Designing a minibinder against a pyrophosphokinase

The target is 2-amino-4-hydroxy-6-hydroxymethyldihydropteridine pyrophosphokinase from Gammaproteobacteria.

Target sequence: MKKFAFIGLGSNLAGSESTPVDQLIAALNKINSSRDISITSVSSLYKSKPIGLTNQPDFINAVIKVKTNFCPEALLEVLQGFEKMQGRERIIHWGPRTIDLDILIYENLKVSTQNLKIPHPRIFERAFVMLPLIEIEPSLSEIYGYKSSDTLENLANQSIVKLMDNNWENWRVGANLSDKI

Starting binder sequence: DPYYDRAVEEALRLAGGRAAEEIREAGRRLIREADEKWDLFREQGLSKELIARVIMFALLSIANQ

Folding the sequences together gives this model.
């Protein structure tokens, strides 16, 4: 039986031939190509300033909801494979990244192993994770939350911008939801 | 703002009566802050509905402490 999961996508490194948005679109299409993964919701794109290094390009982030036959560990392996296909390199710790694919939530499971933490521990510390997630799944409210005194101040301070909600340029033409007029 | 009021009421409902006074007090404070920051949040592309969801999430953390 298929299970619901939420996947975070992020990039702040353009390759010689692509942008961070292009990297997210490529990852989305790889995920959609798997027979064992069905994409059911796609958030808007969000732009934010990088944490730590002040001279990095801005990040582009999104969250998707999927149905999958993979268990959490198998899903992680698949996503890590897609990251490698897009040439993820960590030549400089904390440096720019081609693509990050993270499991944020998997059903109502709580997993804490050396390689996998679900729910992802930073969901509500990072506006670039929280905002796209709650955009597509408002019913998660009973599971998570911030401390009330800091929540809106953190949004204001993290320099996050929701980009145009144009279905990521229809997943760059012909990926799926493209309809003829 | 109706989105913010609904967020507080929904948090109270989901909490099942737990921490109701604390939720109401925090809710009033969060709504005031959201109104004060609205120009900034609008420039960030955030809707009042999305901000209200953030408020609801924050209020429910009080009930789950």

Every structure and outcome here is a computed prediction, untested by experiment.

Is Arg53Met, in the binder's third helix, positive, negative or null for affinity? Negative, the prediction suggests. Arginine hydrogen-bonds to the backbone of target Glu135 and rests against Pro138. Methionine touches target Ile134 and Glu135, but its side chain cannot donate that bond. Bonds from binder Glu33 and Gln44 to the target backbone also drop out, so the cost may extend beyond this position.

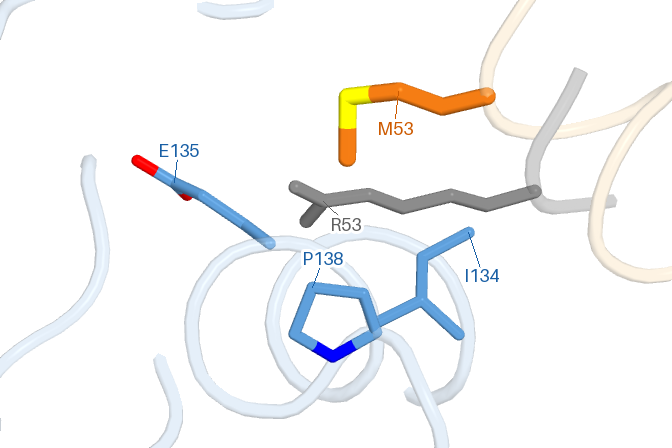
Arg53Met is shown with the old side chain in gray, the new one in orange, and target Ile134, Glu135 and Pro138 in blue. Here and below, any dashes link polar atoms that lie close in one sampled model; the description keeps to bonds found in a majority of the models.

Does the Arg53Phe variant gain or lose affinity compared with the starting design? It is predicted to lose affinity. The ring lies against target Ile134 and Pro138, but the bond to Glu135 is again missing. Nonpolar contact seems a poor exchange for it, and the starting design remains the current lead.

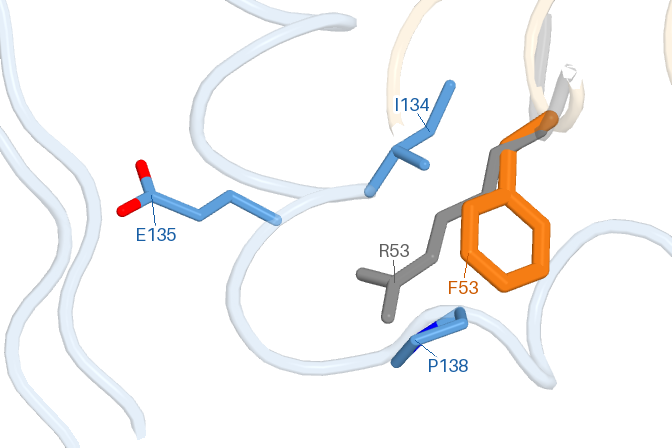
Arg53Phe is shown beside target Ile134, Glu135 and Pro138.

What does Ala58Phe/Ser61Pro, in the third helix, do to the interaction? It tightens the modelled interaction. Where alanine touched target Ser148, the larger phenylalanine reaches Met130, Ser149 and Leu152. Proline gives up serine's hydrogen bond to the backbone of target Tyr146 and sits against Tyr146 and Ser141, while binder Phe57 gains a backbone hydrogen bond to target Ser141. Fuller packing may explain the gain, though this step cannot apportion the credit. Both replacements enter the current lead.

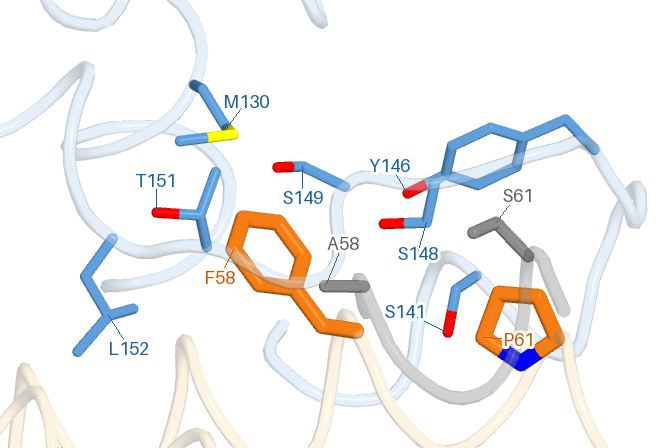
Ala58Phe/Ser61Pro is shown with target Met130, Ser141, Tyr146, Ser148, Ser149 and Leu152.

True or false: compared with the current lead, Arg53Tyr changes binding very little? False; predicted binding deteriorates. Tyrosine meets target Ile134 and Pro138, yet its hydroxyl does not take over arginine's bond to the Glu135 backbone. A donor on a rigid ring probably lacks the necessary geometry. Arginine stays.

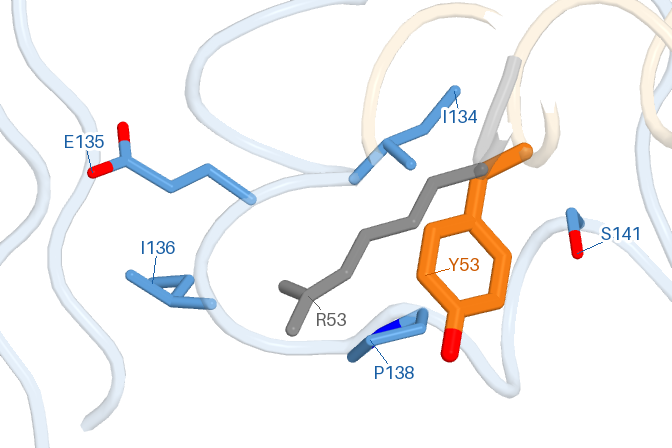
Arg53Tyr appears among target Ile134, Glu135, Ile136, Pro138 and Ser141.

Does Glu33Ser/Val54Glu build on or undermine what the current lead does well? It undermines it severely in the prediction. In the lead, second-helix Glu33 hydrogen-bonds to target Thr151 and the backbone of Leu152 and Glu153, while third-helix Val54 nestles against target Ile134 and Leu155. The variant cannot be placed reliably, so its contacts are unknown. Shortening a bonding side chain and putting a charge into a nonpolar patch could each do harm, and neither replacement is kept.

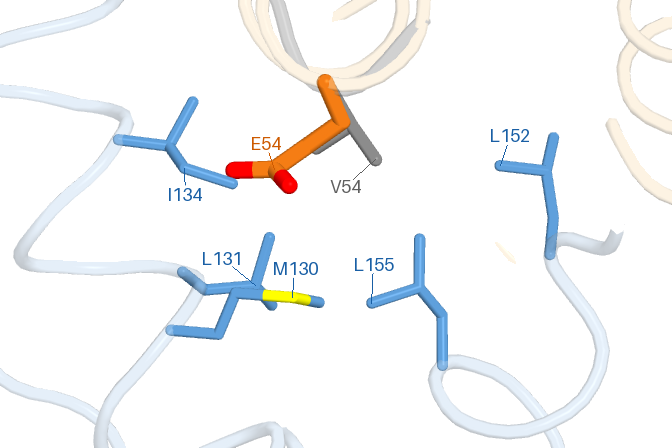
Val54Glu is shown with the variant laid onto the earlier design's pose, near target Met130, Leu131, Ile134, Leu152 and Leu155.

How does Glu33Val rate for affinity: positive, negative or null? Negative, as computed. Valine touches target Leu152 and Glu153 but cannot form glutamate's hydrogen bonds, and binder Lys37 loses its salt bridge to target Glu153. These losses apparently outweigh any relief from removing a negative charge near that acidic residue. Glutamate stays.

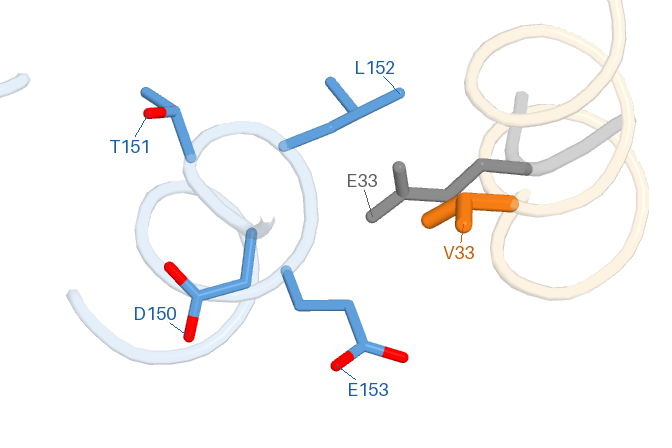
Glu33Val is drawn with target Asp150, Thr151, Leu152 and Glu153.

Does Gln44Arg, in the second helix, gain or lose affinity relative to the current lead? It gains predicted affinity. Glutamine hydrogen-bonds to the backbone of target Leu155 and Ile160. Arginine bonds to the backbone of Leu155, Ala156 and Gln158, lies along Ala156 and Ile160, and preserves the main-chain bond with target Lys162. Its long side chain, tipped with hydrogen-bond donors, seems well matched to these carbonyls. The replacement is carried forward.

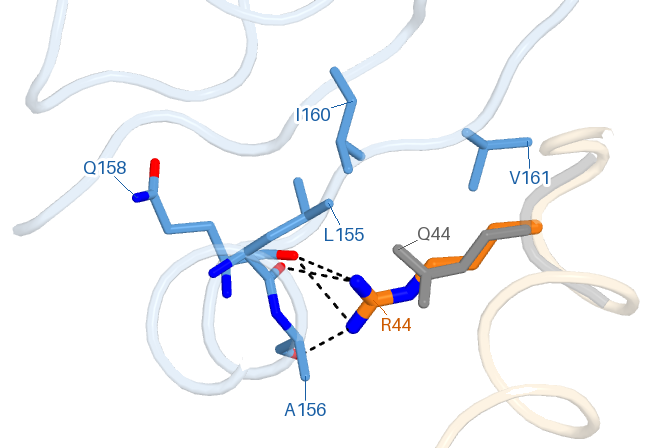
Gln44Arg is shown with target Leu155, Ala156, Gln158, Ile160 and Val161.

What happens to the interaction with Phe58His? Nothing notable; the modelled interaction holds. Histidine keeps phenylalanine's contact with target Ser149 and loses the one with Leu152, while binder Val54 and Ile62 pick up target Leu155 and Ser148, respectively. A smaller, more polar ring appears adequate here, but the current lead retains phenylalanine.

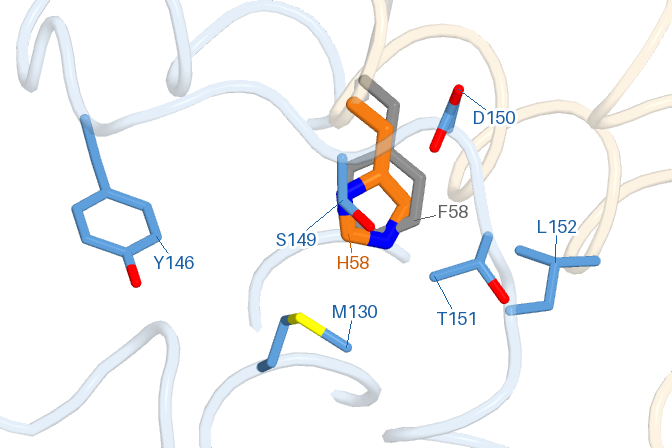
Phe58His appears with target Met130, Tyr146, Ser149, Asp150, Thr151 and Leu152.

True or false: with Arg44 now in the binder, Arg53Tyr makes little difference to binding? False; binding is expected to weaken. Both side chains touch target Ile134 and Pro138, but only arginine bonds to the Glu135 backbone, which again points to that bond. Binder Glu33 also loses its hold on target Thr151. The lead is unchanged.

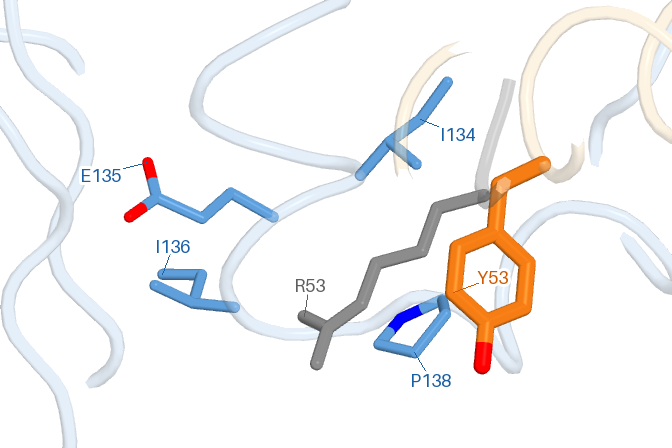
Arg53Tyr is drawn beside target Ile134, Glu135, Ile136 and Pro138.

Does Arg44Tyr undermine the current lead's strengths or add to them? It undermines them, with a large fall in predicted binding. Tyrosine spreads over target Ala156, Ser159, Ile160 and Val161, and the bonds to Ala156 and Lys162 survive. Those to the backbone of Leu155 and Gln158 disappear, suggesting that a ring and a hydroxyl cannot stand in for arginine's bonding network. Arginine is retained.

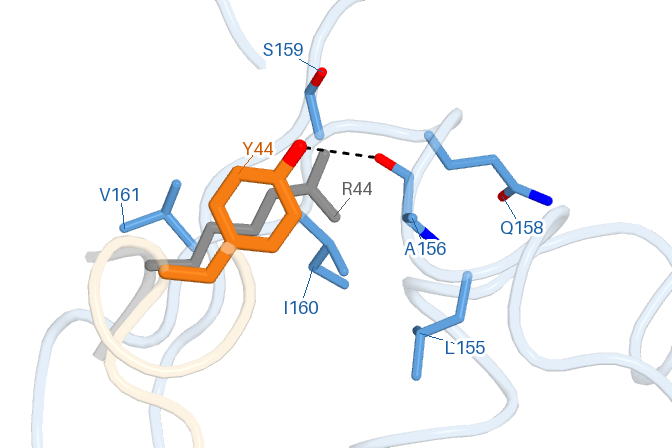
Arg44Tyr is shown with target Leu155, Ala156, Gln158, Ser159, Ile160 and Val161.

Is Leu46Phe, in the loop between the second and third helices, positive, negative or null for affinity? Null, according to the prediction. Phenylalanine keeps leucine's contact with target Leu131 and extends to Ile160 and Lys162, but binder Arg44 loses touch with target Ile160. The added bulk may simply redistribute the packing, and leucine stays.

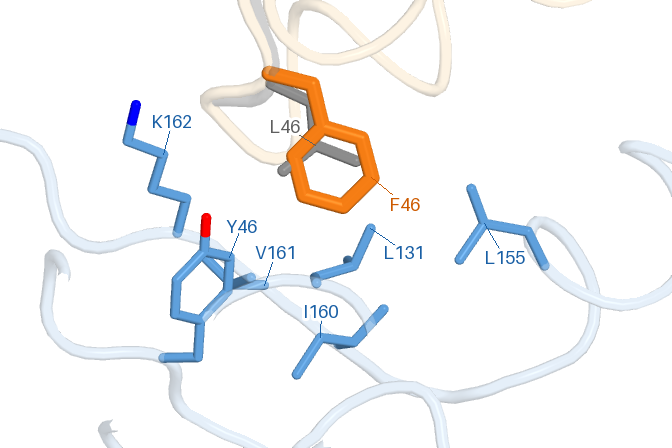
Leu46Phe appears near target Tyr46, Leu131, Ile160 and Lys162.

Does the Arg53Thr variant gain or lose affinity against the current lead? It loses computed affinity. Threonine still touches target Ile134 and Pro138 but is probably too short to bond to the Glu135 backbone. It shares that missing bond with methionine, phenylalanine and tyrosine, and is likewise set aside.

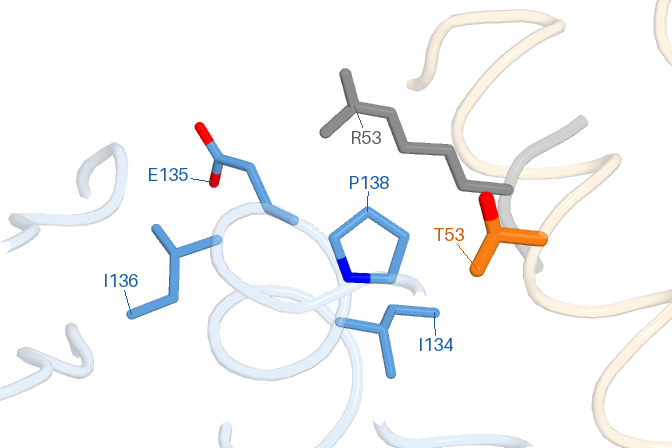
Arg53Thr is shown beside target Ile134, Glu135, Ile136 and Pro138.

What does Leu14Arg, in the first helix, do to the interaction? It is predicted to tighten it. Leucine has no consistent contact with the target, whereas arginine reaches target Glu142 and forms a salt bridge. Pairing these opposite charges plausibly helps by bringing the first helix into the interface. This variant becomes the current lead.

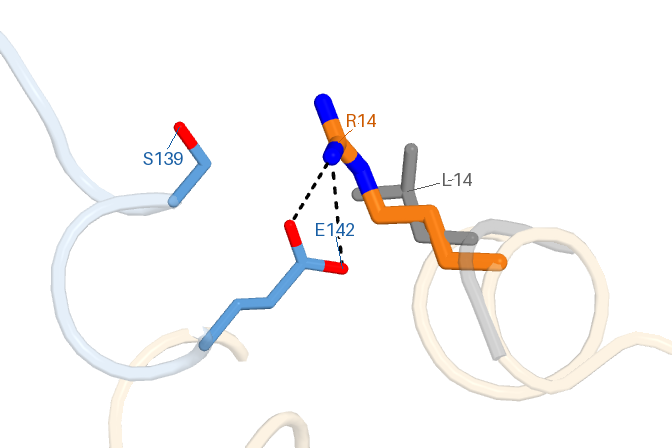
Leu14Arg is drawn with target Ser139 and Glu142.

True or false: Phe58Ala leaves binding much as it is in the current lead? False; modelled binding deteriorates. The ring spans target Tyr146, Asp150, Thr151 and Leu152, whereas alanine reaches only Ser148 and Thr151. Binder Phe57 also loses its backbone bond to target Ser141. Because binder Pro61 remains, this step isolates the value of the ring, which is kept. Together with the histidine result, it suggests that this position needs bulk.

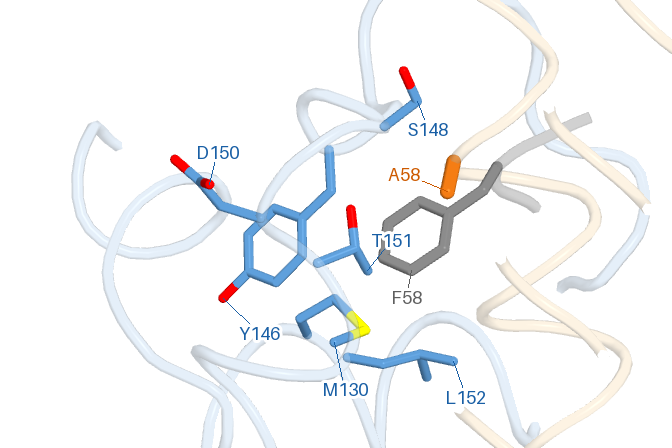
Phe58Ala is shown among target Tyr146, Ser148, Asp150, Thr151 and Leu152.

Does Leu59Glu, in the third helix, build on the current lead or undermine it? It is predicted to undermine it badly. Leucine makes no stable target contact. Glutamate touches target Ser149 and Thr151 and bonds to the backbone of Thr151 and Leu152, but the binder shifts position. Binder Glu33 loses its bond to target Leu152, and binder Leu50 and Met56 part from target Tyr46 and Pro138, respectively. The new glutamate may compete for the backbone that Glu33 uses, disturbing the wider fit. Leucine stays.

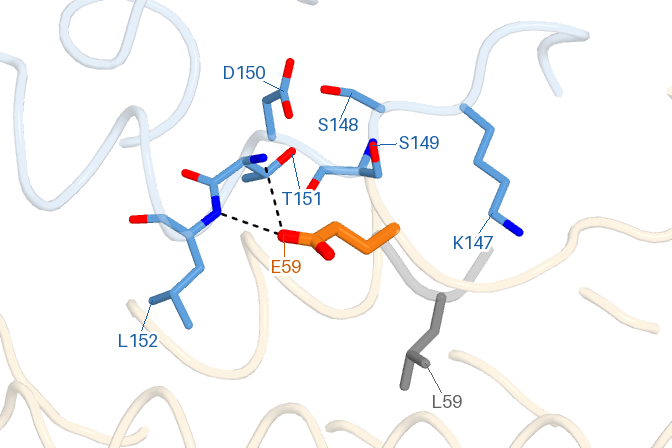
Leu59Glu is shown with the old binder laid onto the new pose, beside target Ser149, Thr151 and Leu152.

The best design overall carries Leu14Arg/Gln44Arg/Ala58Phe/Ser61Pro. It is predicted to bind far better than the starting design, and its interface is modelled with confidence.

Final binder sequence: DPYYDRAVEEALRRAGGRAAEEIREAGRRLIREADEKWDLFRERGLSKELIARVIMFFLLPIANQ

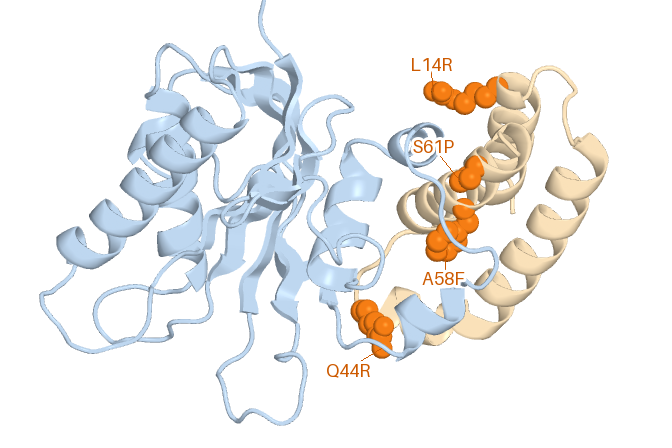
The final complex has the target in pale blue and the binder in pale orange, with side chains that differ from the start as orange spheres.

The predictions favor a binder that surrounds nonpolar packing with hydrogen bonds to the target's backbone. Arginine is preferred at binder position 44, for target Leu155, Ala156 and Gln158, and at position 53, for target Glu135. Glutamate suits position 33, beside target Leu152, and arginine at position 14 adds a salt bridge to target Glu142. Binder Phe41, Leu50, Val54 and Phe57 supply hydrophobic contact, joined by a ring at position 58, where phenylalanine and histidine fare similarly. Position 46 accepts leucine or phenylalanine, while the separate contribution of binder Pro61 is untested.

The predictions disfavor trading the backbone bonds at binder positions 33, 44 and 53 for packing, shrinking position 58 to alanine, and placing glutamate at position 59. Glutamate at position 54 is also suspect, although it is tried only alongside another replacement.